Fitting a nanobody to a DUF1659 protein from Pectinatus

How does a binder grip a surface where hydrocarbon side chains, polar groups and exposed backbone lie side by side? Burying hydrocarbon is generally favourable, but polar atoms stripped of water need new partners. That is the problem this site on a DUF1659 domain-containing protein from Pectinatus poses for a 125-residue nanobody. All structures here are computed, and each mutation's effect is inferred from those predictions rather than measured.

Target sequence: MAATKTEQSTKLIVKVQTGLTASGEPKFSQRNFASINAAATDDSLLSAGNALGALQEYPVGAVMRQDVCTLSEA

Starting nanobody: EVQLVESGGGLVQPGGSLRLSCAASGVTGSTIEMGWFRQAPGKGREFVATHQILRFRDRTNYADSVKGRFTISRDNAGNSVYLQMNSLRAEDTAVYYCLFALQLPGRSGALRVYWGQGTQVTVSS

Co-folded model of the target and the binder:
Amino acid sequence: MAATKTEQSTKLIVKVQTGLTASGEPKFSQRNFASINAAATDDSLLSAGNALGALQEYPVGAVMRQDVCTLSEA
Amino acid sequence: EVQLVESGGGLVQPGGSLRLSCAASGVTGSTIEMGWFRQAPGKGREFVATHQILRFRDRTNYADSVKGRFTISRDNAGNSVYLQMNSLRAEDTAVYYCLFALQLPGRSGALRVYWGQGTQVTVSS
């Protein structure tokens, strides 16, 4: 039996720094953008994440992509 | 690489004032937050004040124990941070550490936190 991927989902995650913890470590908040085309390139998602970050006051700390799929028997 | 130099500590009587300074050199990228933490003997390091540089404004935050007595400020370039400490009390005695949070250059820059070596503040009669 061969495994296949189904139900691929991709989201863009923008983490912004909202301040520091009591111990002086970066504190983050994240905003998720679901329903991203799974074929989107990492370069295009990075550019989109930075552009979205520019619309709000906190500096962007990280731009991430998350891909999730279901594995099943073909 | 990035170096932080603190100054302005010393011995002062209760009710007195001190002004701490911290200058950053070797900075690459952008300063996004600066601050002061302190550590008394036998205790953990505790938050005192921060100054955030946000896209459309600056924001300051203070520990409740120093609010109204301490004032954080910075230079325009974001390479120096200051702490004006008024109405000092014995419980303010600690080593004071400055902190810079930098966003390194690049399309999505990494965040780095840098600490100074500390300056001693002693409030004693």
């Amino acid at each position: 039996m061969a495994a296949t991927k189904t139900e691929q989902s991709t989201k863009l995650i923008v983490k912004v720094q909202t301040g520091l913890t009591a111990s002086g470590e970066p504190k983050f908040s994240q905003r998720n953008f679901a329903s991203i085309n799974a074929a989107a390139t990492d370069d295009s998602l990075l550019s989109a994440g930075n552009a979205l970050g520019a619309l709000q006051e906190y500096p962007v700390g990280a731009v991430m992509r998350q891909d999730v799929c279901t594995l099943s028997e073909a | 690489e990035v170096q932080l130099v603190e100054s302005g500590g010393g011995l002062v009587q209760p009710g007195g004032s001190l002004r701490l300074s911290c200058a950053a050199s070797g900075v690459t990228g952008s300063t996004i937050e600066m601050g002061w933490f302190r550590q008394a003997p036998g205790k953990g390091r505790e938050f005192v004040a921060t100054h955030q540089i946000l896209r459309f404004r600056d924001r300051t935050n203070y520990a409740d124990s120093v609010k109204g007595r301490f004032t954080i400020s910075r230079d325009n370039a974001g390479n120096s941070v200051y702490l004006q400490m008024n109405s000092l009390r014995a419980e303010d005695t600690a080593v004071y550490y400055c902190l810079f949070a930098l966003q390194l250059p690049g399309r999505s820059g990494a965040l780095r936190v840098y600490w100074g070596q500390g300056t001693q503040v002693t409030v004693s009669s």

Numbering runs sequentially along each chain, without an antibody scheme. The nanobody's three binding loops, CDR1 to CDR3, and part of its framework meet the target around residues 17–28 and 54–61. Each round mutates the nanobody and compares the result with the parent sequence, the best design up to that point.

Suppose someone swaps in R107→Y in CDR3. Would that be an upgrade for predicted binding? No, it is more of a wash. The arginine only grazes target L46, and the tyrosine finds no lasting partner, so neither seems to contribute much. Binder I32 and L99 lose contact with target Q17 and G24, respectively, at no evident cost. The parent sequence stays.

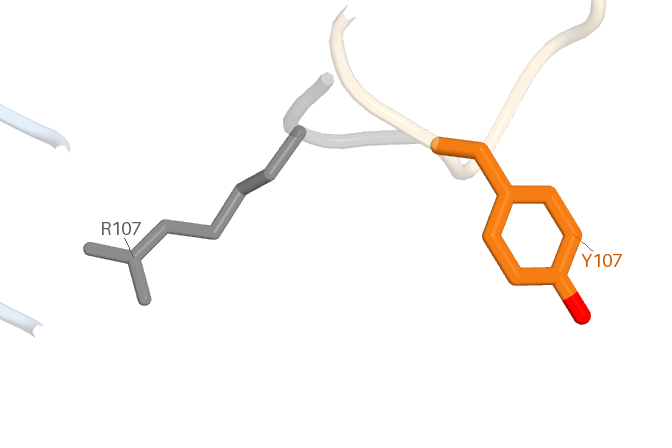
R107→Y, with the old binder laid onto the new pose, the old side chain in gray and the new in orange; target residues, blue in these close-ups, are too distant to appear here. These views use one predicted model apiece and draw its polar contacts as dashes; the description keeps to bonds found in a majority of the models.

Does R57→G in CDR2 favour or disfavour binding? It is predicted to disfavour it. The arginine forms a salt bridge with target E57, and the glycine variant cannot be placed on the target with confidence. Glycine has no side chain to reach the acid and also makes a loop more flexible, either of which could be responsible. R57 is kept.

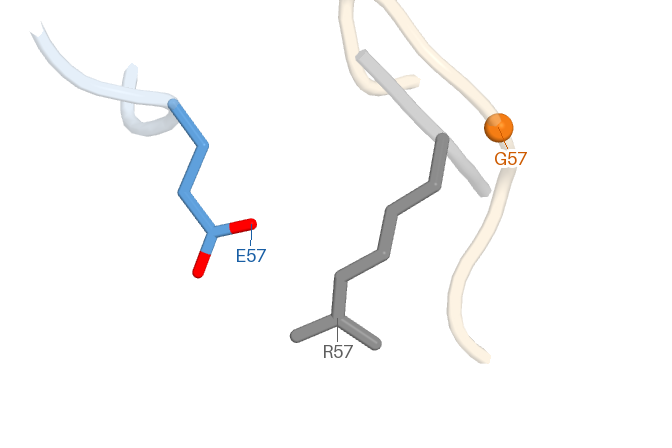
R57→G near target E57, with the variant laid onto the earlier design's pose.

Is binding lost with V113→T in CDR3? No, the prediction is a large gain. Valine and threonine are similar in shape, and both rest against target P26. The new hydroxyl may suit a partly exposed position near target backbone, but the unchanged contact does not explain so large an effect. T113 enters the parent sequence.

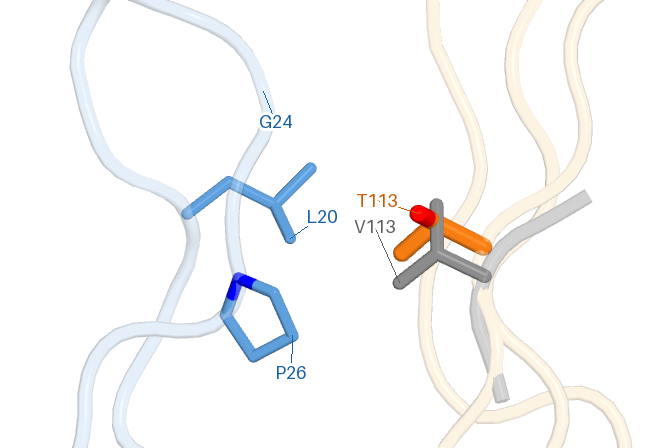
V113→T beside target L20, G24 and P26.

Does the Q103→R variant, altered in CDR3, hold on to the target more tightly? Seemingly not; its modelled grip loosens. Both side chains hydrogen-bond to the backbone of target V60, and arginine also leans against that residue. Meanwhile, binder T113 trades its contact with target P26 for a hydrogen bond to the backbone of target G24. These changes offer no clear reason for the decline, and Q103 stays.

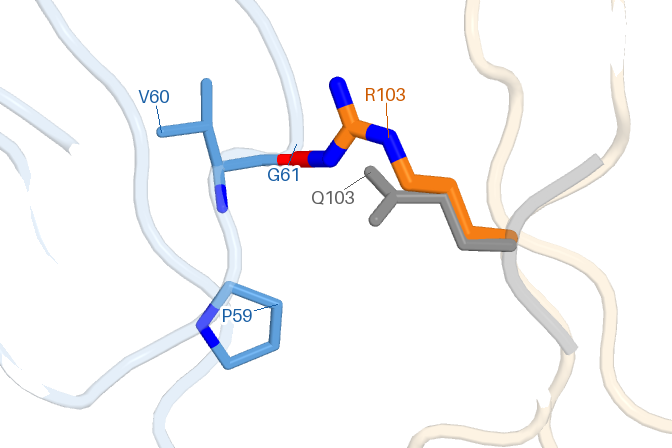
Q103→R beside target P59, V60 and G61.

Would swapping in F56→Q/R57→Q in CDR2 be an upgrade? No, it is a predicted downgrade. The phenylalanine lies against target Q56 and E57, and the arginine pairs with the charge of that same glutamate. Neither glutamine keeps a stable contact. Packing and a salt bridge disappear together, so this round cannot divide the blame. Both mutations are dropped.

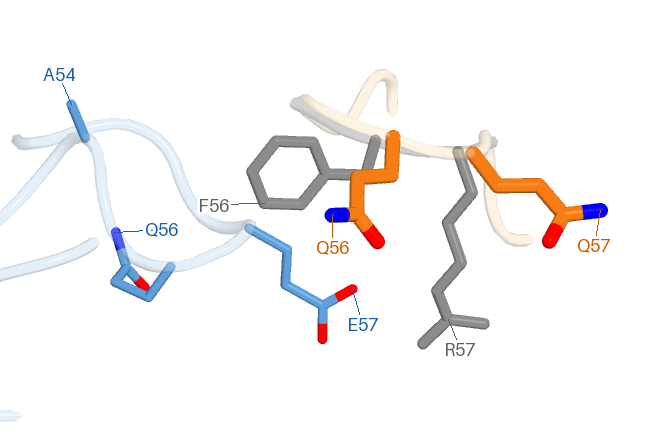
F56→Q/R57→Q near target A54, Q56 and E57.

What does L54→R in CDR2 do for binding? It strongly disfavours it in the prediction. The leucine nestles against target E57 and Y58, whereas the arginine variant has no reliable docked arrangement. A nearby glutamate might seem to invite a positive charge, but this spot probably needs compact hydrocarbon against the tyrosine and the glutamate's carbon stem. L54 remains.

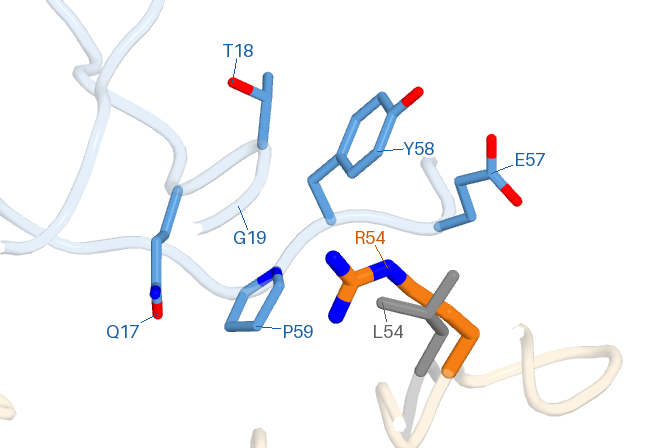
L54→R with target Q17 to G19 and E57 to P59.

Is binding lost with Q52→T/R59→I in CDR2? Yes, predicted binding declines steeply. In the parent sequence, Q52 hydrogen-bonds to the backbone of target T18, while R59 makes a salt bridge with target E57 and a hydrogen bond to target Y58. The variant settles into no trustworthy pose. Threonine may be too short and isoleucine cannot make those polar bonds, though their separate costs are unknown. Neither is adopted.

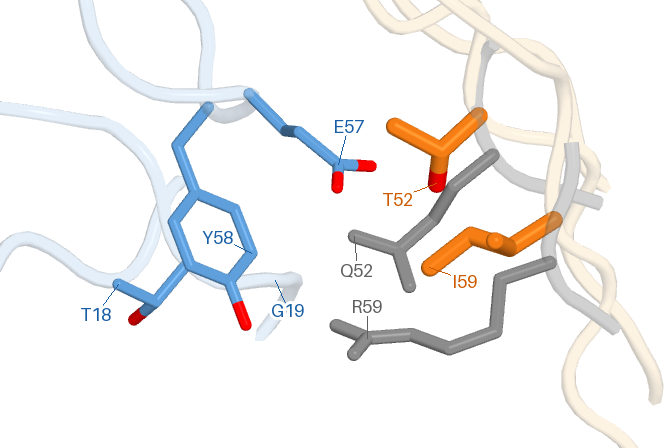
Q52→T/R59→I near target T18, G19, E57 and Y58.

Does F56→W/L99→R, spanning CDR2 and CDR3, tighten the hold? Seemingly not; the computed grip weakens. Tryptophan keeps the phenylalanine's contacts with target Q56 and E57. Leucine 99 sits against target L20 and G24; arginine still touches the former, hydrogen-bonds to the backbone of the latter and adds a salt bridge with target E25. Binder F37 and R55 gain contacts too. The cost of shielding a charge or fitting a larger ring could outweigh these additions, but neither mutation is tested alone. The parent sequence stands.

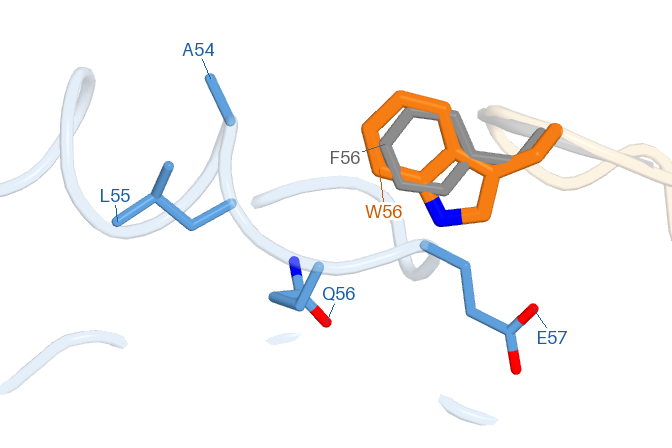
The F56→W mutation beside target A54, L55, Q56 and E57.

Suppose L111→F goes into CDR3. Is that an upgrade? Yes, a predicted upgrade. Leucine touches target Q17 and P26, while phenylalanine keeps both and also reaches target F28, P59 and G61. The broad ring appears to fill this largely nonpolar patch better, bridging both stretches of the site. Binder T113 also gains a hydrogen bond to the backbone of target G24. F111 is carried forward.

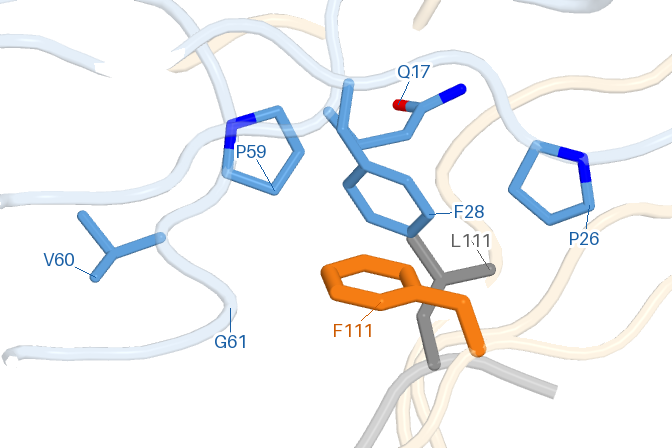
L111→F among target Q17, P26, F28 and P59 to G61.

Does F56→Q on its own favour or disfavour binding? The model says it disfavours it. In the current parent sequence, this CDR2 ring lies along target L55, Q56 and E57, and glutamine holds on to none of them. A flexible amide is probably a poor replacement for a flat packing surface. This mutation can therefore do harm even with binder R57 intact, and F56 is retained.

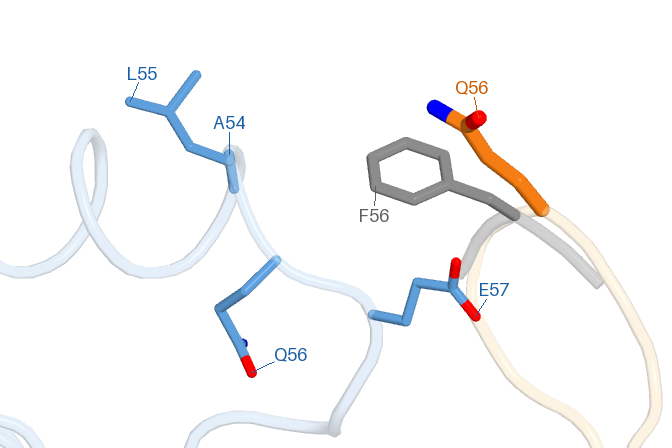
F56→Q next to target A54, L55, Q56 and E57.

Is binding lost with I32→T/A101→L, in CDR1 and CDR3? No, it is predicted to improve. Isoleucine 32 rests on target Q17 and P59; threonine keeps the proline contact and hydrogen-bonds to the glutamine. Alanine 101 hardly reaches target L20, whereas leucine fits against target Q17, L20 and P26. Elsewhere, binder E33 gains contact with target G19 and binder L99 loses target G24. The new bond, the filled space or both could account for the gain. Both mutations join the parent sequence.

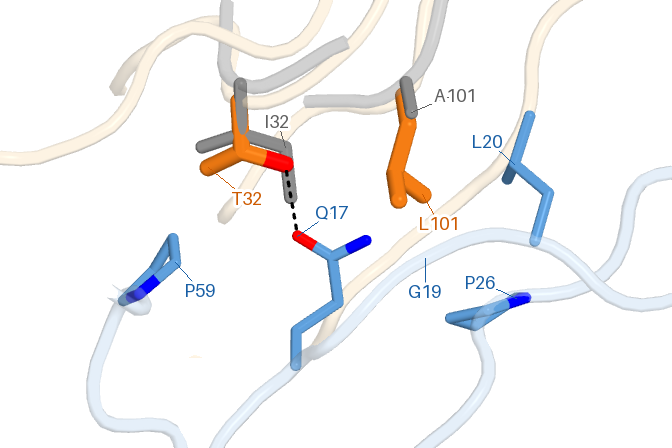
I32→T/A101→L with target Q17, G19, L20, P26 and P59.

Does the R55→W variant in CDR2 cling more tightly? Seemingly not; it is expected to hold less well. Both residues touch target E57 and share a backbone-to-backbone hydrogen bond with it. Only arginine also contacts target A54 and hydrogen-bonds to the backbone of target Q56. Binder F56 loses that glutamine as well, although binder L99 regains target G24. A long, flexible hydrogen-bond donor seems to fit here better than a rigid ring, so R55 stays.

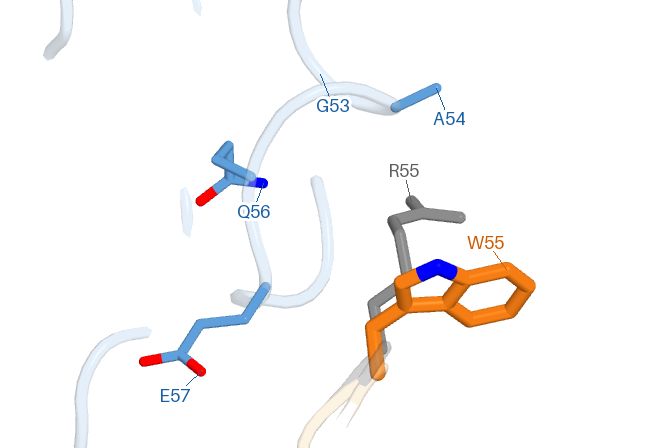
R55→W near target G53, A54, Q56 and E57.

Would R57→Y in CDR2 be an upgrade? No, the prediction is roughly a tie. The salt bridge with target E57 gives way to a hydrogen bond and packing against the same residue. Taken with the glycine result, this suggests that engaging the glutamate matters more than carrying a positive charge. The parent sequence keeps R57.

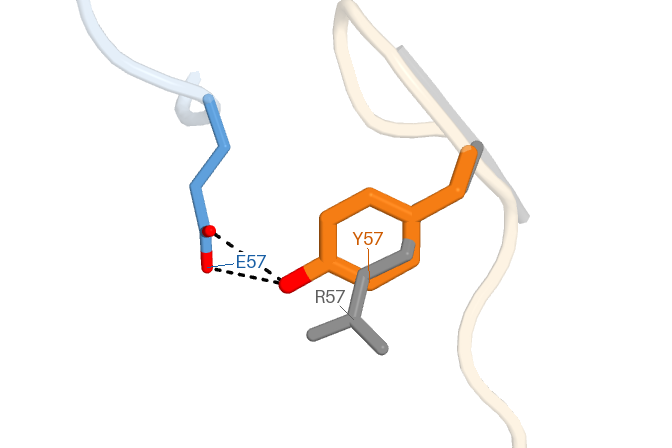
R57→Y beside target E57.

Is L101→K in CDR3 favourable or unfavourable? It is predicted to be highly unfavourable. Leucine sits among target Q17, L20 and P26, and with lysine the complex has no dependable pose. The likely difficulty is burying a charge where none of those neighbours can balance it. L101 is kept.

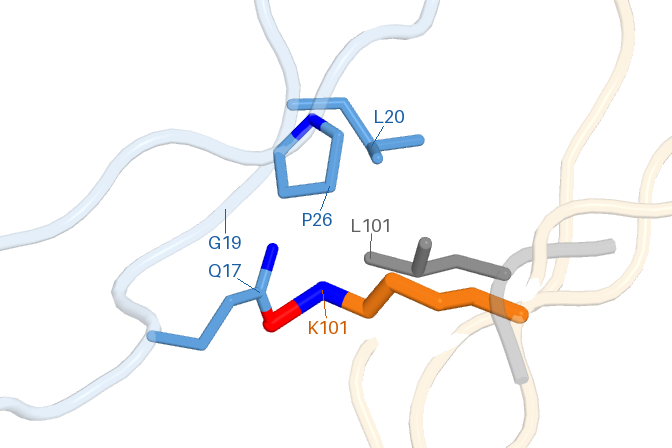
L101→K with target Q17, G19, L20 and P26.

Is binding lost with T50→P/F111→I, in CDR2 and CDR3? Yes, modelled binding falls sharply. Threonine 50 only brushes target L20, and proline has no consistent contact. The pose shifts, and isoleucine 111 lands on target L45 and A48, away from the phenylalanine's patch around target P26 and F28. Binder F56 and L101 also lose target Q56 and Q17, respectively. Proline could distort the binder's backbone, and isoleucine may fill the patch poorly, but the effects cannot be separated. Both are discarded.

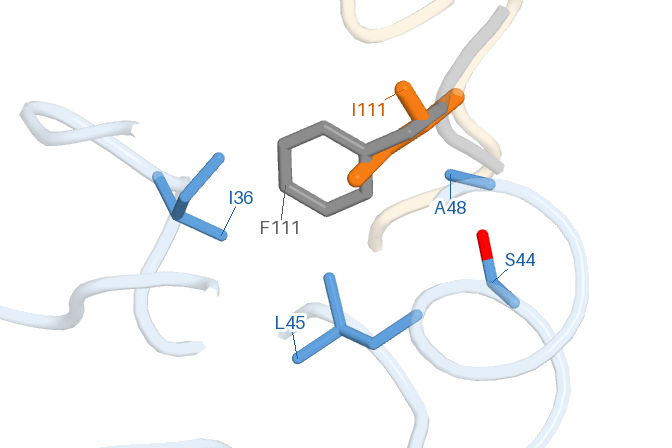
The F111→I mutation near target I36, S44, L45 and A48, with the old binder laid onto the new pose.

Does T32→A in CDR1 give a firmer hold? Seemingly not; the predicted grip stays similar. Alanine gives up the hydrogen bond to target Q17 and only skims that residue and target P59, while binder L99 recovers target G24. The threonine's bond thus looks dispensable, hinting that L101 mattered more in their joint gain, although shedding the bulky isoleucine may also have helped. T32 remains.

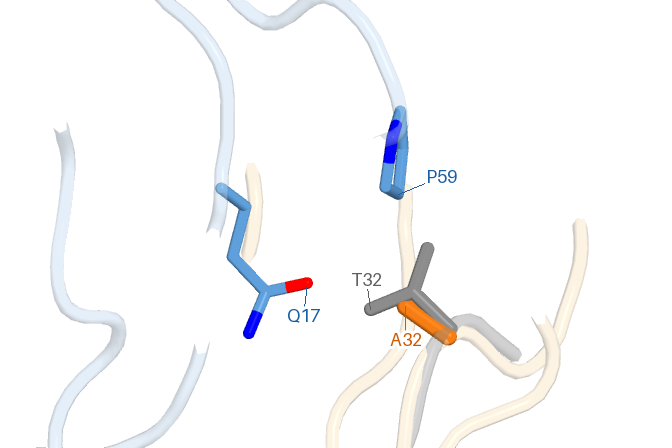
T32→A beside target Q17 and P59.

Suppose someone introduces E33→Q/L101→D, in CDR1 and CDR3. Would binding benefit? No, the computed result is a downgrade. Residue 33 stays against target G19 and L20 but moves its hydrogen bond from target Q17 to the backbone of G19. Aspartate 101 bonds to target Q17 yet forfeits the leucine's packing on target Q17, L20 and P26. A penalty for charge at 101 would agree with the lysine result, though E33→Q may contribute. Neither is kept.

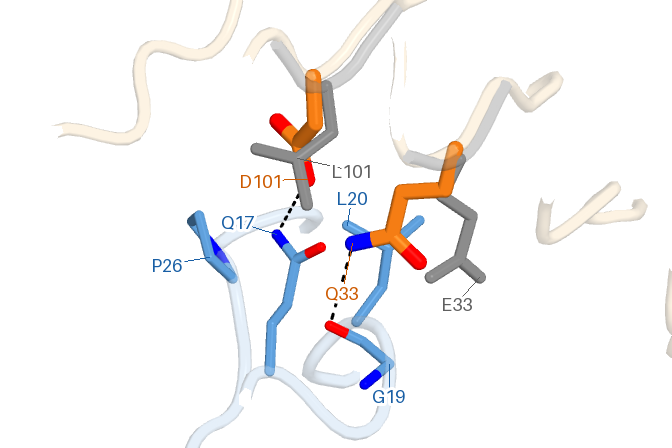
E33→Q/L101→D with target Q17, G19, L20 and P26.

Does I53→S in CDR2 favour or disfavour binding? By prediction, it does neither. Both side chains make only glancing contact with target P59, and binder L99 picks up target G24. Position 53 appears too peripheral for size or polarity to count for much, and the parent sequence is unchanged.

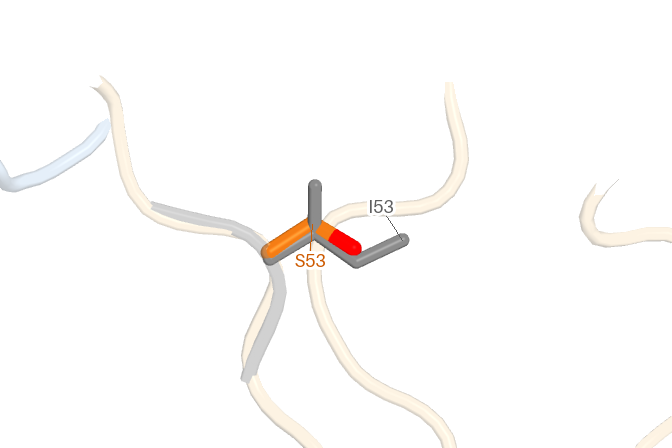
I53→S, with no target residue near enough to be drawn.

The best design overall carries I32→T/A101→L/L111→F/V113→T. Its predicted binding is far better than that of the starting nanobody, though confidence in the modelled interface is only moderate.

Final nanobody: EVQLVESGGGLVQPGGSLRLSCAASGVTGSTTEMGWFRQAPGKGREFVATHQILRFRDRTNYADSVKGRFTISRDNAGNSVYLQMNSLRAEDTAVYYCLFLLQLPGRSGAFRTYWGQGTQVTVSS

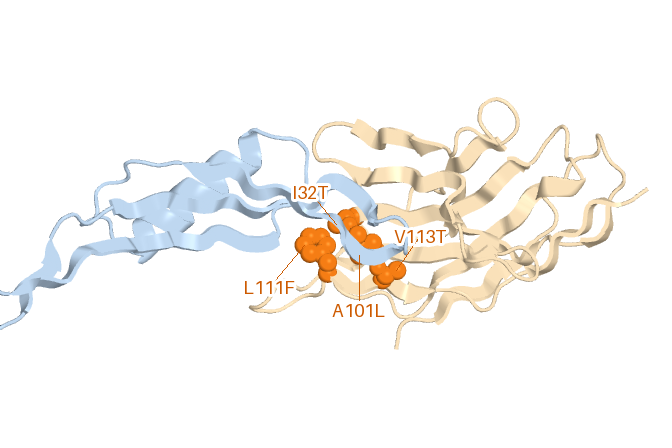
The whole final complex, with the target in pale blue, the binder in pale orange and side chains that differ from the start as orange spheres.

What, then, does this target want? The predictions favour nonpolar packing from CDR3 around target L20, P26, F28 and P59, with leucine at binder position 101 and phenylalanine at 111. They strongly prefer threonine to valine at 113, beside target G24 and P26, and glutamine to arginine at 103, by the backbone of target V60.

Around target E57 and Y58, they favour a CDR2 with leucine at 54, arginine at 55, phenylalanine at 56 and a side chain at 57 that can bond to the glutamate, either arginine or tyrosine. Binder Q52 and R59, tested only together, are best kept as polar partners for target T18, E57 and Y58. Binder positions 32, 53 and 107 tolerate the alternatives tried in the final rounds or at the outset. The predictions argue against putting charge at 54 or 101, removing the ring at 56 or the side chain at 57, and assuming that an extra hydrogen bond or salt bridge must make a better design.